Side-chain preferences of a minibinder against chloramphenicol acetyltransferase

The surface covered by the binder lay near the N-terminus of chloramphenicol acetyltransferase from Faecalibacterium prausnitzii, where short strands and loops presented backbone hydrogen-bonding groups among nonpolar and charged side chains. All structures and effects reported here were computed rather than measured, and real binding may differ.

Target sequence: MGDYCELPQVEIGKFCSIAAHVTLAAGNHPMNYLSTSPYTYSAIRNSFTKKQLYTQEFFYTDEDHKYLCKIGNDVWIGTGATLVCGSKALNIGDGAVIAAGSVVTKDVPPYAVVAGCPAKILRYRFSDETISEMEREKWWDKSEDWIRKSVEKFSDPSGLFAREEG

Starting minibinder, 85 residues: SRYLRLEIPEGIVIEFNPRRVNLPIRYGDFTISIRRIGDNLHVEIVYRKDGREKVFSESFPLSISPEELERRVNDFVNRIIRELQ

This is the structural model for those sequences.
Amino acid sequence: MGDYCELPQVEIGKFCSIAAHVTLAAGNHPMNYLSTSPYTYSAIRNSFTKKQLYTQEFFYTDEDHKYLCKIGNDVWIGTGATLVCGSKALNIGDGAVIAAGSVVTKDVPPYAVVAGCPAKILRYRFSDETISEMEREKWWDKSEDWIRKSVEKFSDPSGLFAREEG
Amino acid sequence: SRYLRLEIPEGIVIEFNPRRVNLPIRYGDFTISIRRIGDNLHVEIVYRKDGREKVFSESFPLSISPEELERRVNDFVNRIIRELQ
């Protein structure tokens, strides 16, 4: 199938970096029927049945969503990753990192680093406290002036948003 | 083949192979689609707001240098976004 980036019906947040050859794999087949072949359960050309023998519910997520994958903010997706959306929309949390070549089959929590096929969480980018601060403050929504004044601290963000409370 | 980089507002960077691309991405009220058609890279932007739709498209020859192709694609996309945001 060659090298290409294909991200149909994807909503993407701010400050994301998406490498080449990232693919969204969507669709499903009934695994609890006798056969997974559409010839045996769907009214497609030359099928064995003249009517659809399945409900829509096992093929796609809620049709109220306008996307198959929602990518949050500050997400990095490495070359050749596959995002699998089967029974519901796939959500990639803010700050997540998807290693190159990974096959993502489940939602990725904020700031998780995932890899493999199927992808597993290898670690988190920051401590739970820093992640909570990041999610509360949402630096990507701050003004350009704030970002410009703060950018030299981006290389060491721990405590950047710590509150002074008694 | 060389990868091109699409840079759209608010820090979004997407790399793609212009010779093997089918890339529809939704960004706010915009849907940006990039695909190869023959010897051209076809870029389409659909803007949808308040029940109204505007469509912009342009094709770029794959025969020009990768650097020039990248520049032209980014100029086109960002001009449309700036004009309508």

In the starting model, the binder's second strand made backbone hydrogen bonds to target Cys16 and Ile18, and its third strand to target Val10 and Ile12. Each round compared one binder substitution with the parent, the best design up to that point.

R26W was predicted to destabilize the complex severely. Arg26, in the binder's third strand, had bonded through its backbone to target Val10 and Ile12 and rested against Glu11. The variant could not be placed reliably, perhaps because a bulky, neutral indole suited that acidic neighbour less well than a flexible cation.

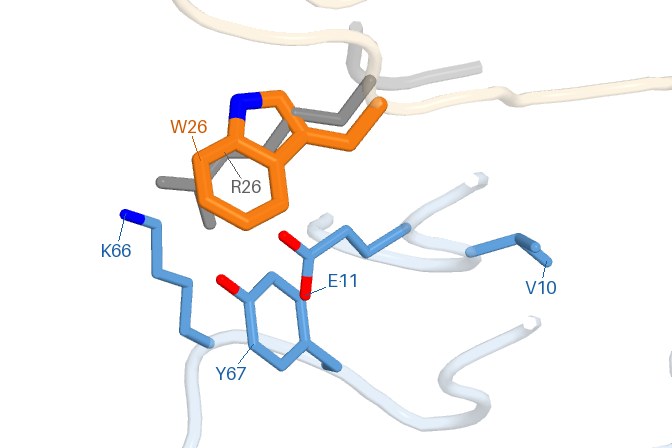
R26W, with the old side chain in gray, the new one in orange, and target Val10, Glu11, Lys66 and Tyr67 in blue. Dashes in these pictures mark polar contacts in a single prediction; some don't hold up in repeat predictions, and the text doesn't count them.

F16I, in the second strand, destabilized the modelled complex. Binder Phe16 had only grazed target Ala20, yet the variant had no dependable docked position. So marginal a contact did not explain the loss.

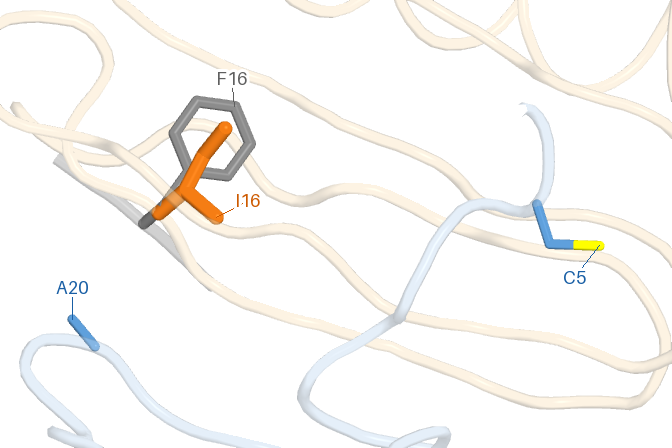
F16I beside target Cys5 and Ala20.

A large destabilization was predicted for I14V. Ile14, also in the binder's second strand, had packed against target Ile18, and with valine the binding mode became uncertain. Valine keeps the branching but is one carbon smaller, suggesting that the reach of this side chain mattered.

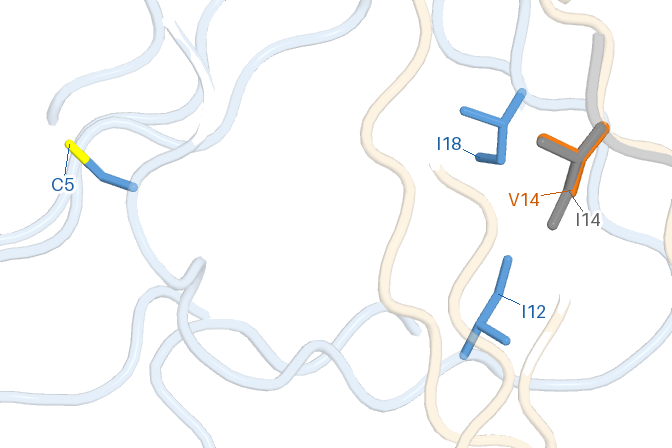
I14V with target Cys5, Ile12 and Ile18.

E15T was expected to destabilize the complex. Binder Glu15 had formed a backbone hydrogen bond with target Ile18 and lain across Ala19 and Ala20, whereas the variant found no convincing placement. Threonine generally favors strands, but may have been too short to cover the alanines.

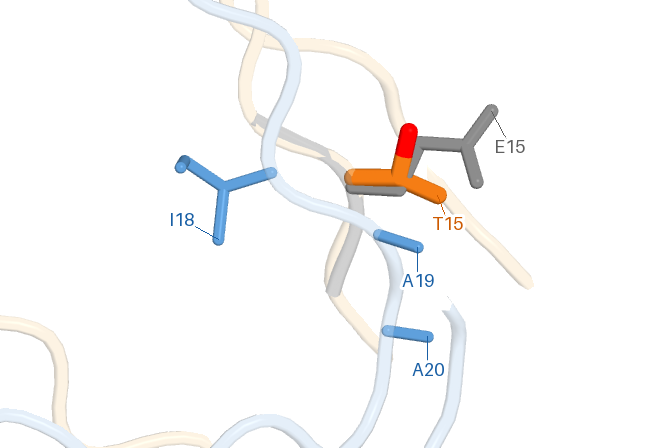
E15T near target Ile18, Ala19 and Ala20.

With I12Q, the computed complex was strongly destabilized. The binder's Ile12 had nestled against target Ile12, Gly13 and Lys14, and no trustworthy arrangement emerged without it. A polar amide was probably a poor replacement for hydrocarbon next to the target's isoleucine.

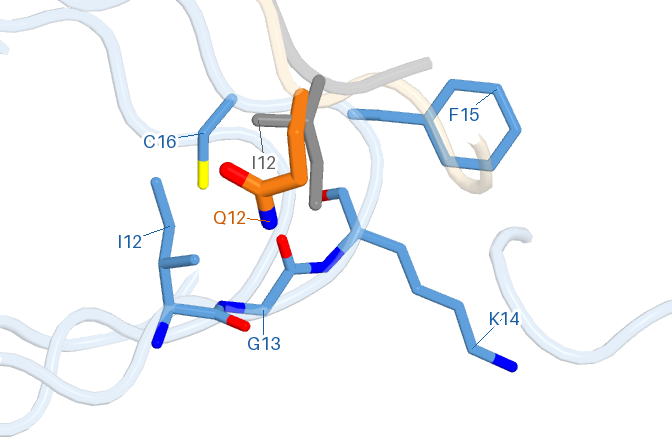
I12Q laid onto the parent's pose, with target Ile12, Gly13, Lys14, Phe15 and Cys16.

I14Y was predicted to destabilize the complex greatly. The contact of binder Ile14 with target Ile18 gave way to an unresolved binding mode. Since both the smaller valine and the larger tyrosine fared badly, the position appeared to select for shape.

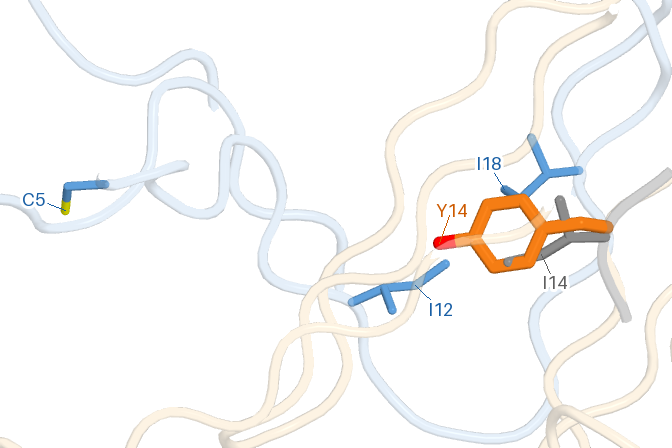
I14Y among target Cys5, Ile12 and Ile18.

Y27R was predicted to stabilize the complex, and the variant became the parent. Tyr27, in the binder's third strand, had made no persistent target contact, while arginine lay along target Ile12, Gly13 and Lys14. Packing by its long side chain plausibly outweighed repulsion from the nearby positive charge of Lys14. Elsewhere, binder Asn17 gained contact with target His21, and binder Ile12 lost contact with target Gly13.

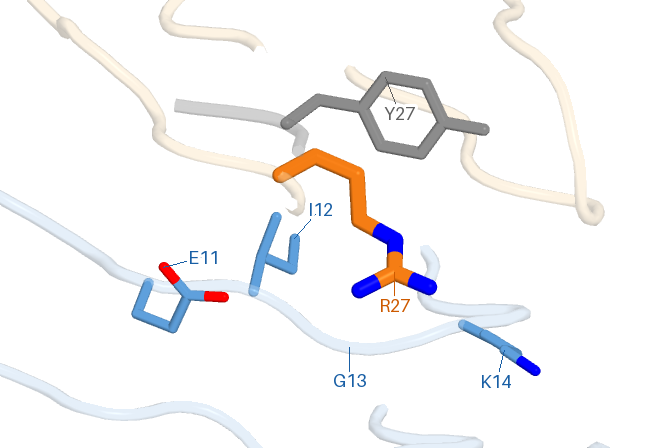
Y27R alongside target Glu11, Ile12, Gly13 and Lys14.

On this parent, N22R sharply destabilized the modelled complex. Asn22, in the binder's third strand, had no consistent partner, and arginine merely brushed target Cys5. The added length and charge thus secured little, although the contacts did not account for so large a penalty.

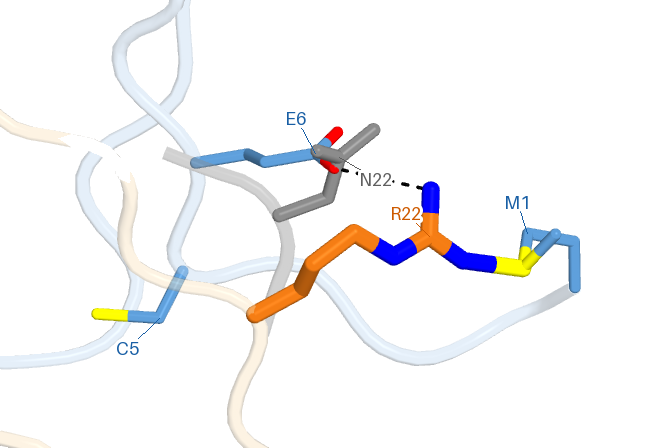
N22R with target Met1, Cys5 and Glu6.

The charge reversal E15R was computed to destabilize the complex. Like glutamate, arginine bonded through its backbone to target Ile18 and covered Ala19 and Ala20, so the contacts offered no explanation. Together with the threonine result, this hinted that negative charge mattered and that length alone was insufficient.

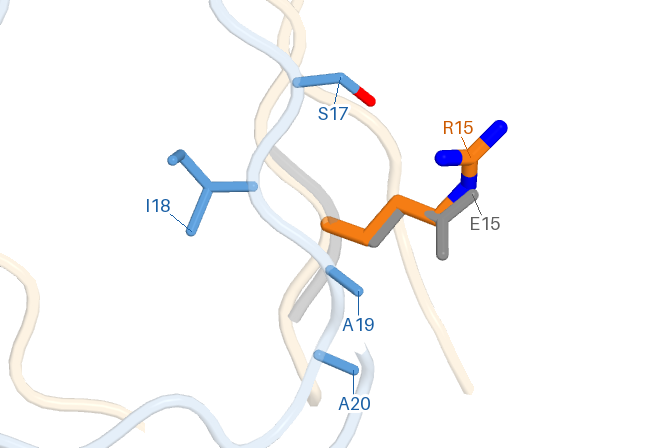
E15R beside target Ser17, Ile18, Ala19 and Ala20.

E10Q brought a large predicted destabilization. From a binder loop, Glu10 had packed and formed a salt bridge with target Lys14, while bonding to the backbone of Phe15. The variant could not be docked with confidence. Because glutamine is similar in size but neutral, loss of the charge pair was the likely cause.

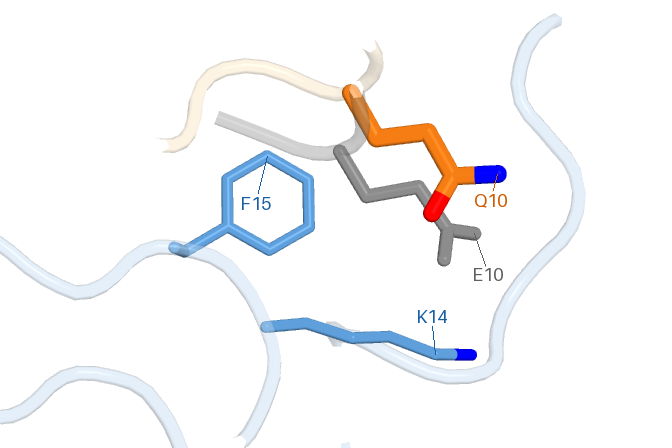
E10Q superimposed on the parent's pose, with target Lys14 and Phe15.

I14S was expected to destabilize the complex severely. Binder Ile14 touched target Ile18 only lightly in this parent, yet small, polar serine left the binding mode undefined. As valine and tyrosine had also been costly, isoleucine may have helped to hold the binder's own strand in position.

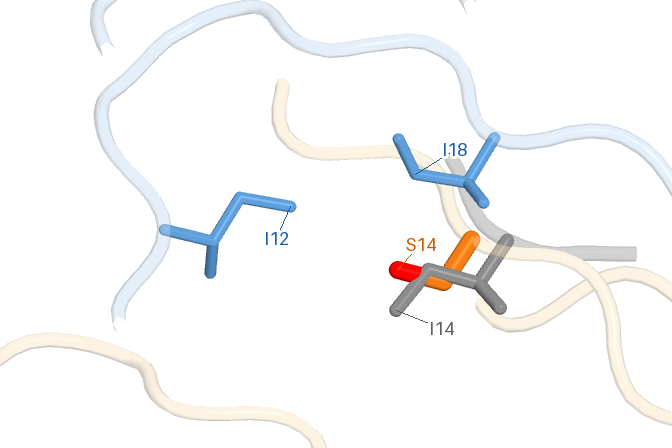
I14S overlaid on the parent's pose, near target Ile12 and Ile18.

For G11E, the prediction was a strongly destabilized complex. Gly11, in the binder's second strand, had skimmed target Phe15 and Cys16, and the glutamate variant had no reliable placement. The site may have lacked room for a side chain, or required backbone angles most accessible to glycine.

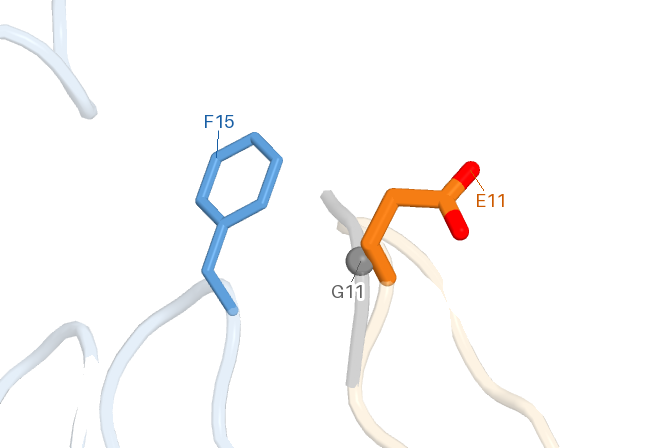
G11E next to target Phe15.

P24N stabilized the predicted complex and was carried forward with Y27R. Pro24, in the binder's third strand, had rested on target Gln9, whereas asparagine made backbone hydrogen bonds with target Leu7, Gln9 and Val10 and packed against Pro8. Proline lacks an amide hydrogen and interrupts strand pairing, so its removal may have mattered more than the identity of its replacement. The binder also shifted: its Arg2 formed a salt bridge with target Asp3, its Tyr3 met the same aspartate, and its Phe16 reached target Cys5, while its Asn17 left target His21.

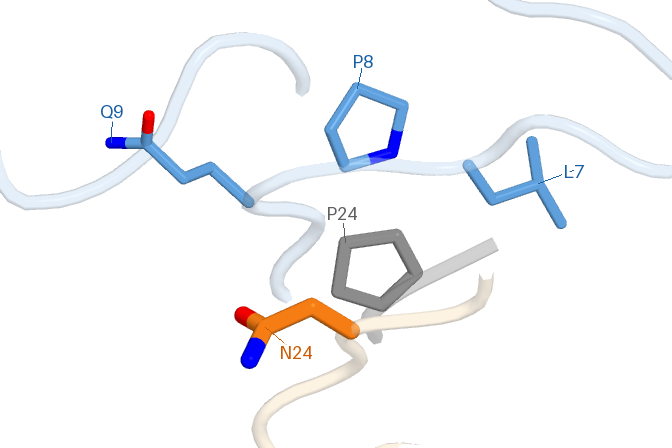
P24N with target Leu7, Pro8 and Gln9.

G11V was predicted to destabilize the complex greatly. Where glycine had made only glancing contact, valine packed against target Phe15 and formed backbone bonds with Phe15 and Cys16, and binder Ile25 gained contact with target Leu7. However, binder Ile12 parted from target Lys14, binder Leu23 parted from target Cys5, and binder Asn22 lost a hydrogen bond to target Glu6. Accommodating a side chain here seemed to disturb the wider interface, in keeping with the glutamate result.

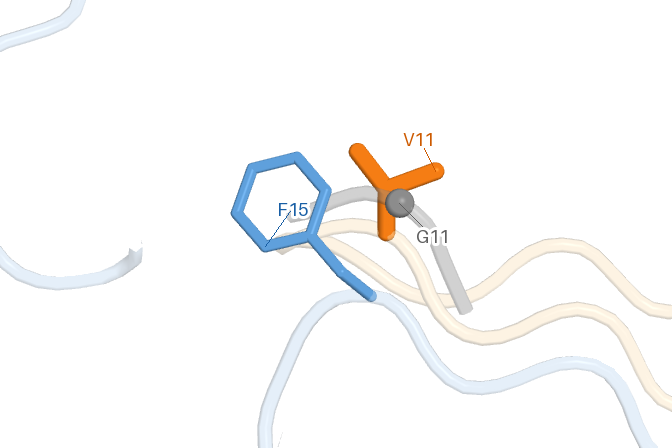
G11V beside target Phe15.

V21W heavily destabilized the computed complex. Val21, in the binder's third strand, had scarcely reached target Cys5, while tryptophan lay against target Tyr4 and Glu6. Binder Arg2 and Tyr3 both lost their hold on target Asp3, and binder Phe16 separated from target Cys5. The large ring apparently gained its contacts at the expense of more useful ones.

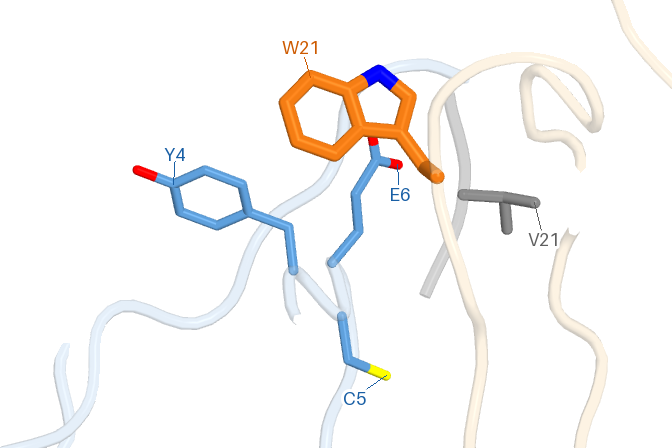
V21W near target Tyr4, Cys5 and Glu6.

The best design overall was P24N/Y27R, which was predicted to form a far more stable complex than the starting minibinder, with a confidently modelled interface.

Final sequence: SRYLRLEIPEGIVIEFNPRRVNLNIRRGDFTISIRRIGDNLHVEIVYRKDGREKVFSESFPLSISPEELERRVNDFVNRIIRELQ

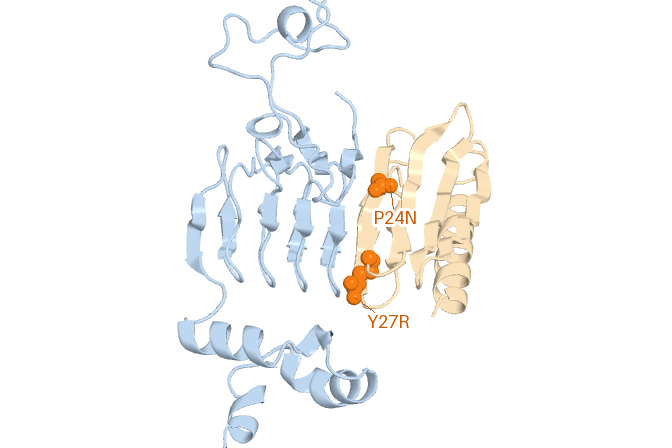
The final complex, with the target in pale blue, the binder in pale orange and the P24N/Y27R side chains as orange spheres.

Taken together, the predictions favored a binder that paired two strands with the target's backbone. Binder Val13 and Glu15 engaged target Cys16 and Ile18, while binder Asn22, Asn24 and Arg26 followed the target from Cys5 to Ile12, with position 24 apparently needing a backbone free to pair. Among binder side chains, the models preferred isoleucine at 12 and 14, an acid at 10 opposite target Lys14, arginine at 26 and 27, and retention of Glu15, Phe16 and Asn22. They disfavored proline at 24, added side chains at Gly11, tryptophan at 21 or 26, and polar or differently sized replacements for the isoleucines. Extra local contact was best avoided when it came at the cost of contacts elsewhere along the interface.